Designing a minibinder against Chlamydia RNase HIII

The target is the RNase H type-2 domain of ribonuclease HIII from Chlamydia trachomatis serovar L2b.

Target sequence: RSRIGVDESGKGDFFGPLCTAGVYASSPQAIEALYKTSICDSKLIPDAKILSLAQNIRSLCACKVITLFPEKYNALYANFQNLNSLLAWTHATIIDNLAPHPAGAVFAISDQFASSERVLLQAVRKKRSDIELIQRHRAEQDVVVAAASILAREAFLSSIHALESQYQIRLLKGASGKVKQRAKEILHNKGQVVLEKVCKTHFKTFNEVLGSGNQ

Starting binder sequence: MKYTAEELKKIIMKNQKNRALREFALKVDFENLTDEEVDEIYDKFLDKLFDALDEFYEKLEKQ

This is the structural model for those sequences.
């Protein structure tokens, strides 16, 4: 059944962007082709394979990616201070972009990233009154959502590499103590302005790095 | 999922840094709301929130 899958990457990572991706599988043939790619356990796929899998997915299906690099992400978060609303907005924007006019029997599947389905539903309904939205936990069990997950991860990894090249630094995934230590190194070597351009400044990590600079 | 008036107030007041959302929040009377009124106010808040997000993002893209 023709559908749009949407997922995001990077929301729990101190460094790098927030990435949201959508995949529109417009035919049974496109869905079958996605099953034949090795993406069913997408969270287990190593980063080294993500680029080639993403290229395969783009060759099979219409896709859309929104990448919010740290500068734009931080401006948005500072103004609205609500990650779930930002995610809902990016998901709805992608669904609107990918969905045909009219949507017909096409529906969208997204992970339920908030305790309430209402925020994403309202975001989608504001842009499209003609598309059904299914929100559920473990949505990546759907192959179209798994495909979107791969594209979001590829966008995240590519963006990390771009930031590393631009500022001649090395970044780490996650928000662990190693990430905090790396942030301290960047602050010392490149300054606060550069640090702000490569991380999500609302994370506790950011204030801890700035406040503990003399320790 | 339904919110109480107190939960709604926390949600709406959290977004006071955006001018349009701050102005919306200042106009809401949170006392003695029925469940239906809470739902209606939250729907109106979300509508303004997504308008504000579209507008703000558009400005960021034009920089």
């Amino acid at each position: 059944r023709s559908r749009i899958g949407v997922d995001e990457s990077g929301k729990g990572d101190f460094f790098g962007p927030l990435c949201t991706a959508g995949v529109y599988a417009s035919s049974p043939q496109a869905i079958e082709a996605l099953y034949k790619t090795s993406i069913c356990d997408s969270k287990l796929i190593p980063d080294a394979k993500i680029l080639s899998l993403a290229q395969n997915i783009r060759s099979l299906c219409a896709c859309k990616v929104i990448t919010l690099f740290p500068e734009k992400y931080n401006a948005l978060y500072a103004n609205f201070q609500n990650l779930n609303s930002l995610l809902a907005w990016t998901h709805a924007t992608i669904i609107d972009n990918l969905a045909p006019h009219p949507a017909g029997a096409v529906f969208a599947i997204s992970d339920q990233f908030a305790s309430s389905e209402r925020v994403l539903l309202q975001a989608v309904r504001k842009k499209r009154s003609d598309i059904e939205l299914i929100q559920r936990h473990r949505a990546e069990q759907d192959v179209v959502v798994a495909a979107a997950s791969i594209l979001a991860r590829e966008a995240f990894l590519s963006s990390i590499h771009a930031l590393e090249s631009q500022y001649q630094i090395r970044l780490l995934k996650g928000a662990s103590g190693k990430v905090k230590q790396r942030a301290k190194e960047i602050l010392h070597n490149k300054g606060q302005v550069v640090l702000e351009k490569v991380c999500k400044t609302h994370f506790k990590t950011f204030n801890e790095v700035l406040g503990s600079g003399n320790q | 999922m339904k919110y109480t008036a107190e939960e709604l107030k926390k949600i709406i007041m959290k977004n006071q840094k955006n001018r349009a959302l701050r102005e919306f929040a200042l106009k809401v009377d949170f006392e003695n709301l029925t469940d239906e009124e809470v739902d209606e106010i939250y729907d109106k808040f979300l509508d303004k929130l997504f308008d504000a997000l579209d507008e703000f993002y558009e400005k960021l893209e034009k920089q």

All structures and binding effects here are computed predictions, with no experimental measurements behind them.

Round 1. In the binder, Asn18 hydrogen-bonds to target Asn79 and touches Phe80, Arg19 has no steady contact, and Leu53 rests on target Phe80 and Trp89. Is the effect of Asn18→Asp, Arg19→Pro and Leu53→Phe on affinity positive, negative or null?

Result: Positive, by prediction, and this becomes the working design. Asp18 keeps the same partners, while Phe53 also reaches target Leu76, Ser85 and Leu86. The larger ring may fill this mostly hydrophobic patch better, though the three substitutions share the credit.

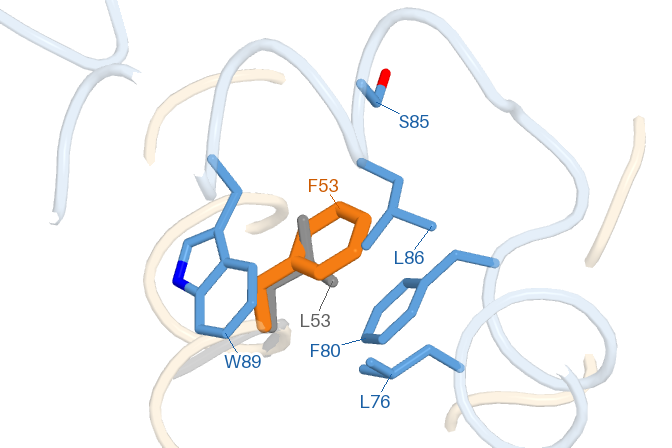
Leu53→Phe, with the old side chain gray, the new one orange, and target Leu76, Phe80, Leu86 and Trp89 blue. Here and below, any dashes link polar atoms that lie close in one sampled model; the text counts only contacts that most of the models share.

Round 2. Binder Asn15 hydrogen-bonds to the backbone of target Phe80, Gln16 has no steady partner, and Phe53 occupies the hydrophobic patch. Would Asn15→Ser, Gln16→Ser and Phe53→Met be considered affinity-maturing?

Result: No, predicted affinity stays about flat, and the working design stands. Ser15 keeps the hydrogen bond and also leans on target Phe80, while Met53 loses target Leu76. A small gain and loss may cancel.

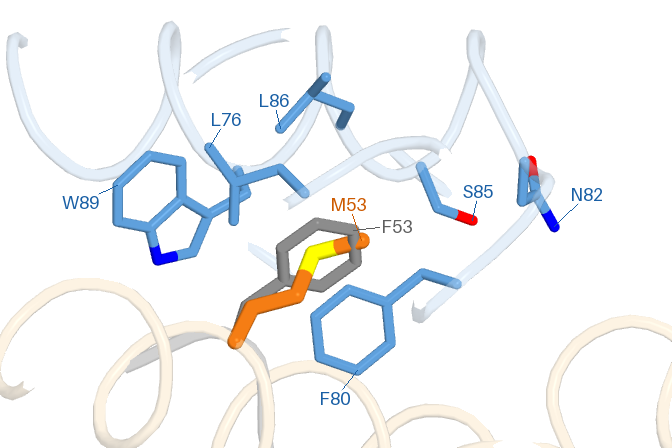
Phe53→Met among target Leu76, Phe80, Leu86 and Trp89.

Round 3. Near binder Phe53, Phe56 lies against target Ala75, Leu76, Asn79 and Phe80. What do Phe53→Met and Phe56→Tyr do to binding?

Result: They slightly impair predicted binding and are dropped. Tyr56 keeps the old partners, but Met53 again misses target Leu76. The added hydroxyl finds no hydrogen bond, so perhaps nothing offsets the lost packing.

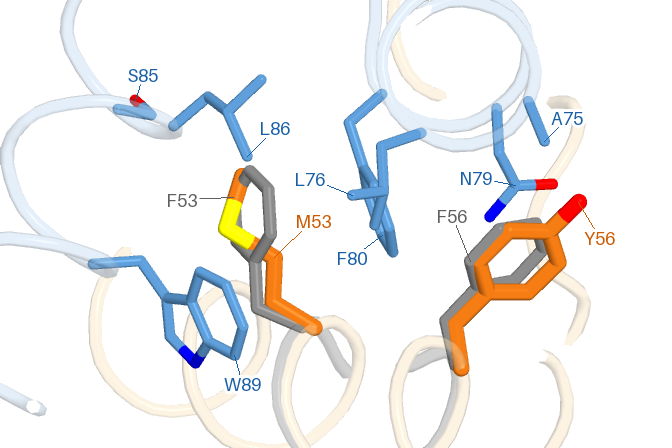
Phe53→Met and Phe56→Tyr beside target Leu76, Asn79, Phe80 and Trp89.

Round 4. Binder Met1 touches target Ser116, and Asn15 still bonds to the backbone of target Phe80. Can I order Met1→Glu and Asn15→Ser without worrying about losing binding?

Result: Yes, binding is expected to improve slightly, and both join the working design. Glu1 only grazes target Ser115, Ser116 and Arg118. Ser15 again adds packing to its hydrogen bond with target Phe80, a plausible but unisolated source of the gain.

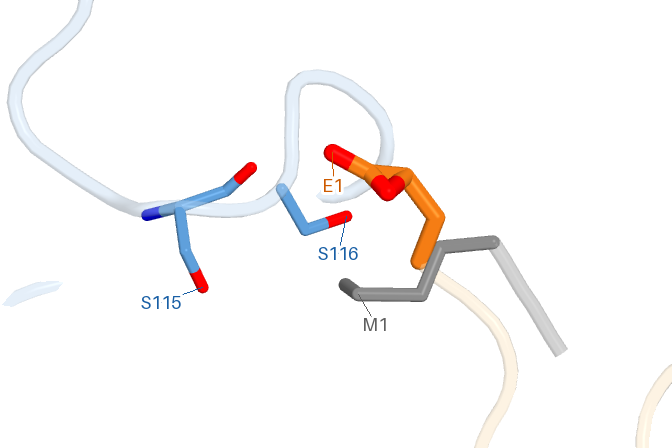
Met1→Glu near target Ser115 and Ser116.

Round 5. Binder Leu49 touches only target Phe80, Phe53 sits in its patch, and Glu6 and Glu55 lack steady contacts. Is the effect of Glu6→Lys, Leu49→Ile, Phe53→Met and Glu55→Lys positive, negative or null?

Result: Slightly positive in the model, and all four are carried forward. Ile49 spans target Phe80, Asn82 and Ser85, Met53 gives up target Leu76, and neither lysine finds a partner. Elsewhere, binder Glu1 and Lys14 gain hydrogen bonds to target Ser115 and Gln81, respectively. Branched isoleucine and flexible methionine may fit well together, one helical turn apart.

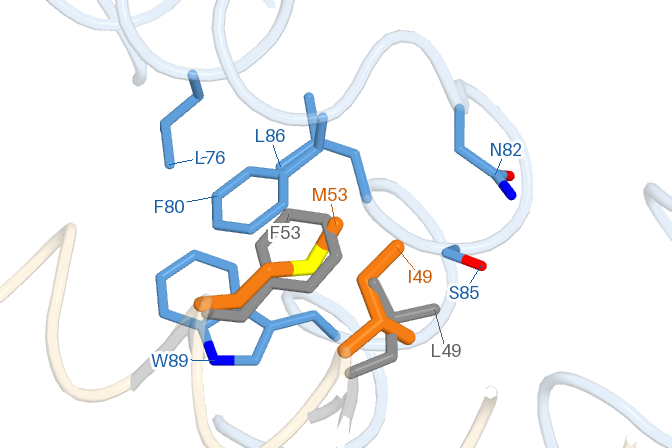
Phe53→Met and Leu49→Ile against target Phe80, Asn82, Ser85 and Trp89.

Round 6. Binder Phe45 brushes target Asn82. Phe50 nestles among target Ser85, Ala88, Trp89, Ala123 and Lys126, and Met53 meets target Phe80, Ser85, Leu86 and Trp89. Would Phe45→Asn, Phe50→Val and Met53→Leu mature affinity?

Result: No, they sharply erode predicted affinity and are discarded. No reliable bound arrangement emerges, so the new contacts are unknown. Valine may leave a cavity at the interface, and losing Phe45 could weaken the binder's own fold.

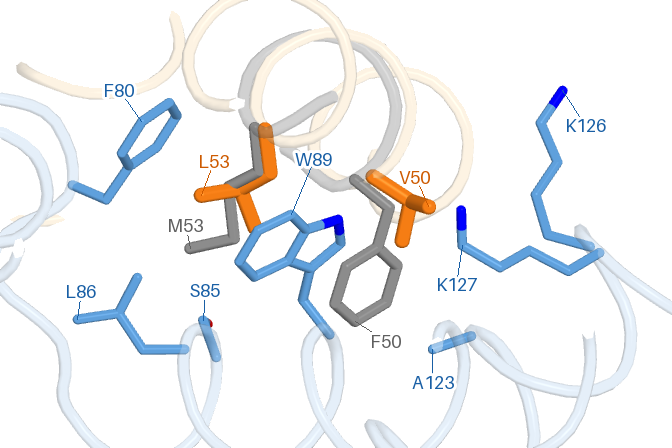
Phe50→Val and Met53→Leu with target Phe80, Trp89, Ala123 and Lys126.

Round 7. Binder Glu1 hydrogen-bonds with target Ser115, Ser116 and Arg118, while Phe56 covers target Ala75, Leu76, Asn79 and Phe80. How do Glu1→Asn and Phe56→Asn affect binding?

Result: They leave modelled binding about unchanged and are not kept. Asn1 bonds to both target serines. Asn56 loses target Ala75 and Leu76 but still touches Phe80 and bonds to Asn79, which binder Asp18 releases. New polar contacts may compensate for the missing ring.

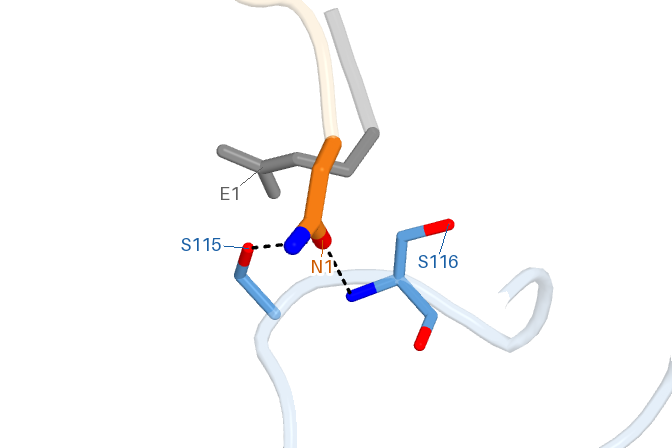
Glu1→Asn next to target Ser115 and Ser116.

Round 8. Binder Tyr42 rests on target Arg118, Leu46 on target Val119 and Gln122, and Phe50 in its site by target Trp89. Can I order Tyr42→Glu, Leu46→Met and Phe50→Met without losing binding?

Result: Yes, binding is predicted to hold steady, though the working design stays as it is. Glu42 adds a hydrogen bond to target Ser116, Met46 keeps its partners, and Met50 touches target Trp89, Ala123, Lys126 and Lys127. Methionine seems long and nonpolar enough to stand in for the ring.

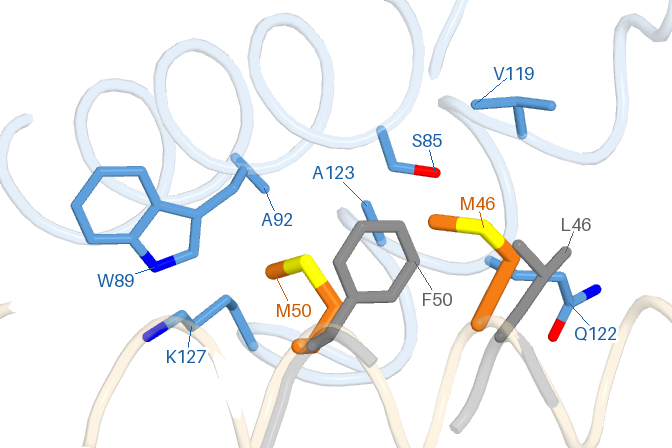
Phe50→Met and Leu46→Met among target Trp89, Val119, Gln122 and Ala123.

Round 9. Binder Asp39 forms a salt bridge with target Arg118, and Leu60 lies against target Lys72, Ala75 and Leu76. Is the effect of Asp39→Arg and Leu60→Glu positive, negative or null?

Result: Strongly negative, by prediction, and both are rejected. The binder cannot be placed with confidence. Arginine probably repels target Arg118, and glutamate puts a charge on a largely nonpolar surface, so either could be responsible.

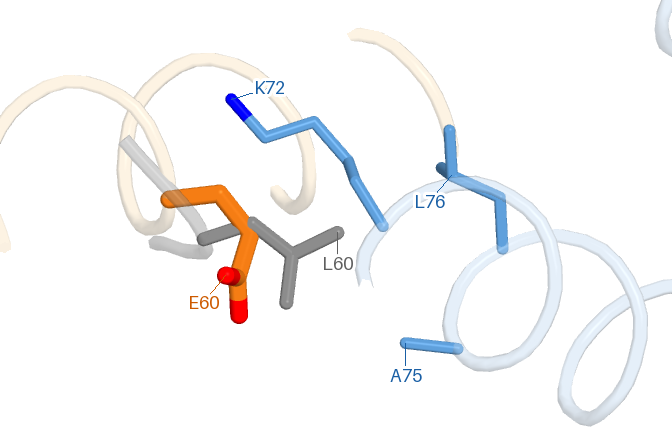
Leu60→Glu with target Lys72, Ala75 and Leu76.

Round 10. Binder Glu1 bonds to the target's serine loop, while Lys10, Gln16 and Lys62 make no lasting contact. Would Glu1→Met, Lys10→Glu, Gln16→Glu and Lys62→Asn count as affinity-maturing?

Result: No, computed affinity stays flat, and none is adopted. Met1 trades hydrogen bonds for packing against target Ser116 and Arg118, and the others remain unengaged. Bonds made by a mobile chain end are probably worth little.

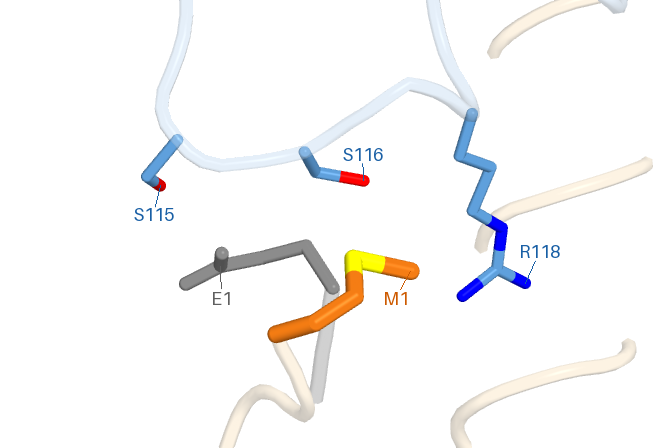
Glu1→Met beside target Ser115, Ser116 and Arg118.

Round 11. Binder Ile12 has no steady target partner, and Tyr42 leans on target Arg118. What do Ile12→Val and Tyr42→Phe do to binding?

Result: They leave predicted binding essentially unchanged and are set aside. Val12 stays unengaged, while Phe42 keeps target Arg118 and adds Val119. The tyrosine hydroxyl appears dispensable.

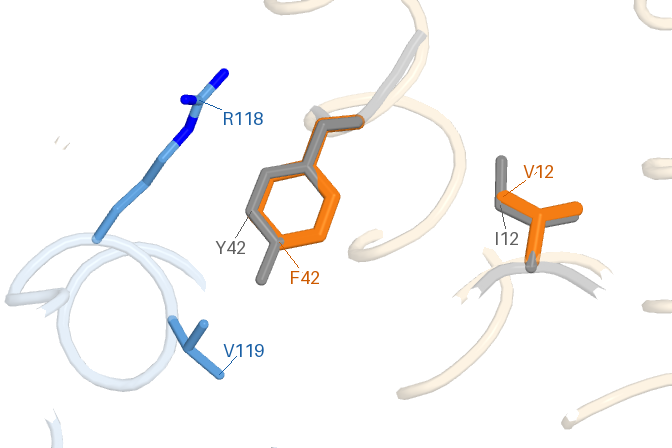
Tyr42→Phe and Ile12→Val with target Arg118 and Val119.

Round 12. Binder Tyr42 touches target Arg118, Ile49 spans target Phe80, Asn82 and Ser85, and Asp51 forms a salt bridge with target Lys126. Can I safely order Tyr42→Met, Ile49→Val and Asp51→Glu?

Result: No, binding is predicted to drop, so the working design stands. Met42 still meets target Arg118, but Val49 only skims target Phe80 and Ser85, and Glu51 loses the salt bridge. Even conservative substitutions change reach: valine may be too short and glutamate too long.

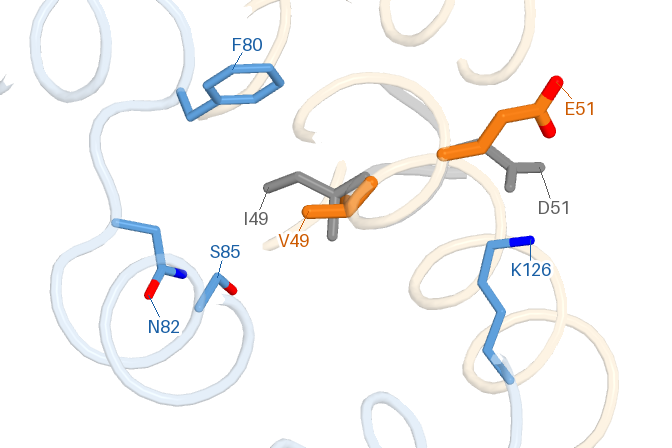
Ile49→Val and Asp51→Glu near target Phe80, Asn82, Ser85 and Lys126.

Round 13. Binder Glu1 holds the target's serine loop, Asp18 bonds to target Asn79, and Ile49 contacts target Phe80, Asn82 and Ser85. Is the effect of Glu1→Met, Asp18→Asn and Ile49→Leu positive, negative or null?

Result: Negative in the model, and these reversions are dropped. Met1 loses the hydrogen bonds, Asn18 keeps its partners, and Leu49 retains only target Ser85. Since Met1 is tolerated in round 10, poorer packing at position 49 is the likeliest cause.

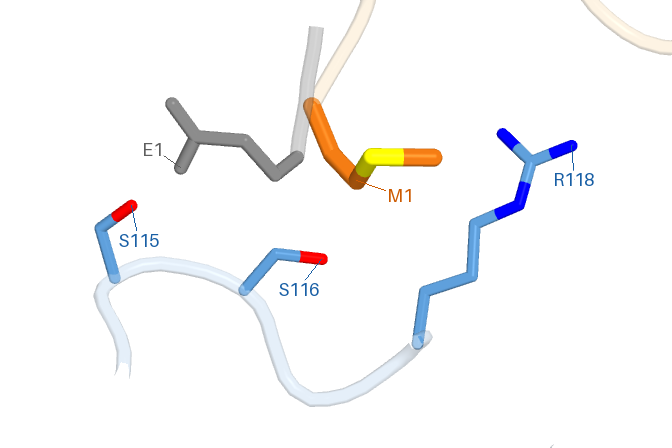
Glu1→Met alongside target Ser115, Ser116 and Arg118.

Round 14. Binder Glu61 forms a salt bridge with target Lys72, while Ile41 and Lys44 have no steady contacts. Would Ile41→Thr, Lys44→Glu and Glu61→Asn mature affinity?

Result: No, predicted affinity stays level, and they are not retained. Asn61 hydrogen-bonds to target Lys72, and the other two remain unengaged. A neutral polar partner may suffice at this end of the interface.

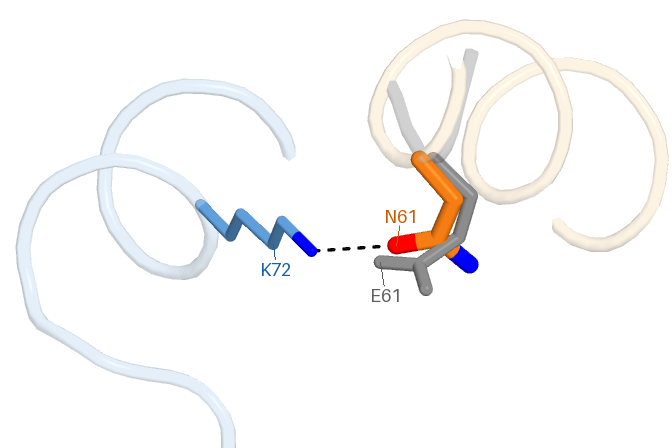
Glu61→Asn with target Lys72.

Round 15. Binder Glu1 bonds to the target's serine loop, Asp18 to target Asn79, and Phe56 covers target Ala75, Leu76, Asn79 and Phe80. How do Glu1→Met, Asp18→Asn and Phe56→Tyr affect binding?

Result: They leave computed binding about the same and are not adopted. Met1 hardly reaches the loop, while Asn18 and Tyr56 keep the old contacts. Two of round 13's reversions are tolerated here, which strengthens the case against Leu49.

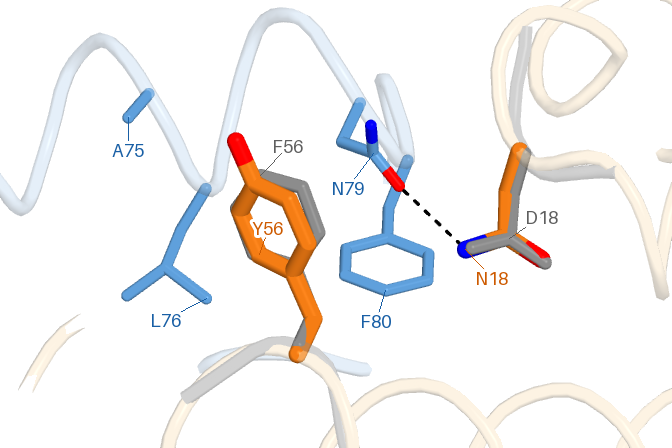
Phe56→Tyr and Asp18→Asn beside target Ala75, Leu76, Asn79 and Phe80.

Round 16. Binder Asp18 bonds to target Asn79, Asp43 forms a salt bridge with target Arg118, and Met53 lies in the patch by target Phe80 and Trp89. Can I order Asp18→Ser, Asp43→Ser and Met53→Tyr without losing binding?

Result: No, binding is expected to fall, and the set is rejected. Ser18 makes a backbone hydrogen bond with target Asn79, Ser43 bonds to target Gln122, and Tyr53 reaches target Leu76 and bonds to Asn82, Ser85 and Leu86. However, the salt bridge at position 43 disappears, as does the one from binder Asp47 to target Lys126. The new hydrogen bonds may not repay those losses and the cost of burying a hydroxyl.

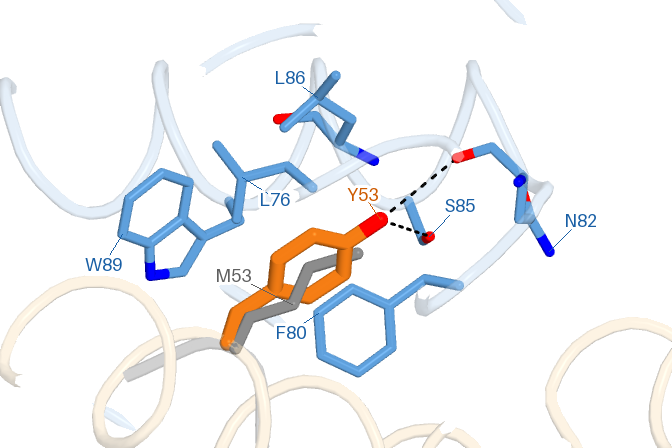
Met53→Tyr among target Phe80, Asn82, Ser85, Leu86 and Trp89.

Round 17. Binder Lys17 touches target Asn79, Asp51 pairs with target Lys126, Met53 fills the hydrophobic patch, and Asp54 engages target Trp89 and Lys127. Is the effect of Lys17→Tyr, Asp51→Trp, Met53→Trp and Asp54→Tyr positive, negative or null?

Result: Strongly negative, by prediction, and all are discarded. There is no trustworthy complex to inspect. The set removes two acids that form salt bridges and probably crowds the interface with bulky rings.

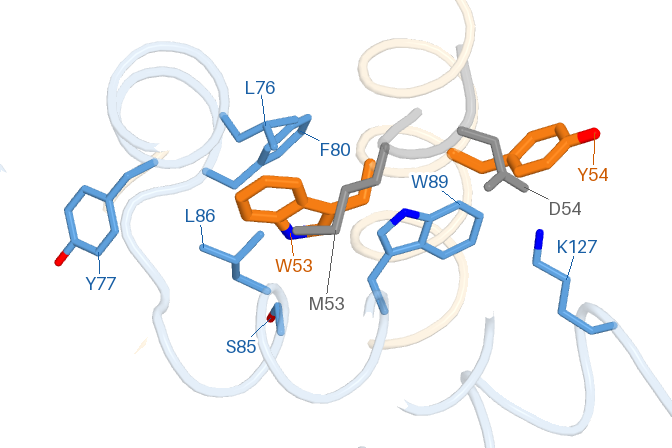
Met53→Trp and Asp54→Tyr with target Leu76, Phe80, Trp89 and Lys127.

Round 18. Binder Glu1 bonds to the target's serine loop, Ser15 holds target Phe80, and Ile49 meets target Phe80, Asn82 and Ser85. Would Glu1→Met, Ser15→Gly and Ile49→Leu be affinity-maturing?

Result: No, they erode predicted affinity and are left out. Met1 and Gly15 make only glancing contacts, and Leu49 keeps just target Phe80. Leucine again seems a poorer fit, though losing the Ser15 hydrogen bond may contribute.

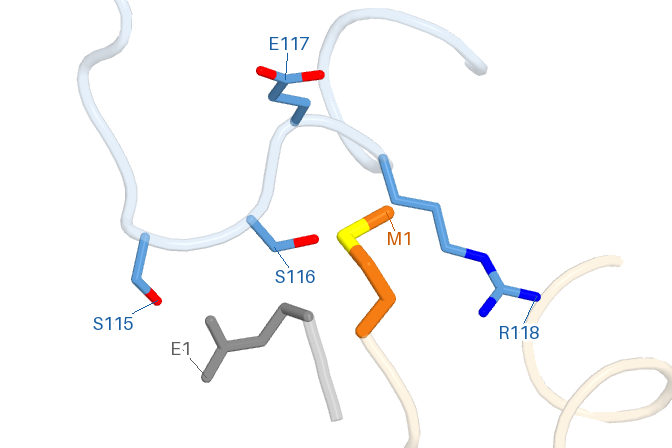
Glu1→Met near target Ser115, Ser116, Glu117 and Arg118.

The best design overall is the working design from round 5, which has a confidently modelled interface and is predicted to bind far better than the start. It carries Met1→Glu, Glu6→Lys, Asn15→Ser, Asn18→Asp, Arg19→Pro, Leu49→Ile, Leu53→Met and Glu55→Lys.

Final binder sequence: EKYTAKELKKIIMKSQKDPALREFALKVDFENLTDEEVDEIYDKFLDKIFDAMDKFYEKLEKQ

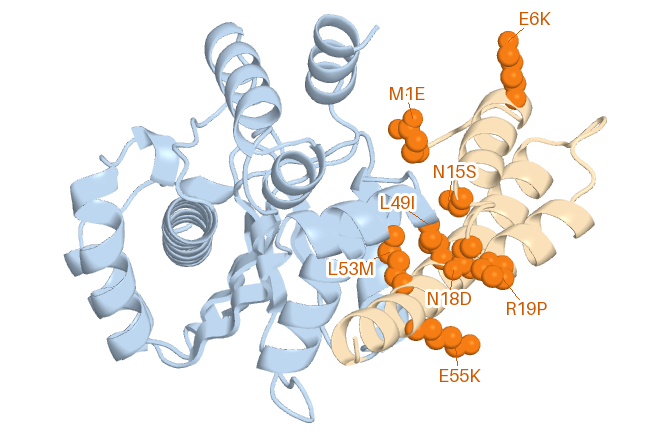
The final complex, with the target pale blue, the binder pale orange, and side chains that differ from the start as orange spheres.

The predictions favor a binder helix that lays a hydrophobic face across target Leu76, Phe80, Leu86 and Trp89. On the binder, they prefer isoleucine at 49 to leucine or valine, and accept phenylalanine or methionine at 50 and 53. Leu46, Phe56, Tyr57 and Leu60 extend that face, while Ser15 and Asp18 supply hydrogen bonds to target Phe80 and Asn79.

Around this core, the predictions favor acids facing the target's basic residues: binder Asp39 and Asp43 for Arg118, Asp47 and Asp51 for Lys126, and Asp54 for Lys127. Binder positions 1, 42, 56 and 61 appear more forgiving. Because the substitutions come in groups, individual blame remains an inference, but the predictions advise against shrinking position 50 to valine, putting tyrosine or tryptophan at 53, charging position 60, and removing or reversing the aspartates' charges.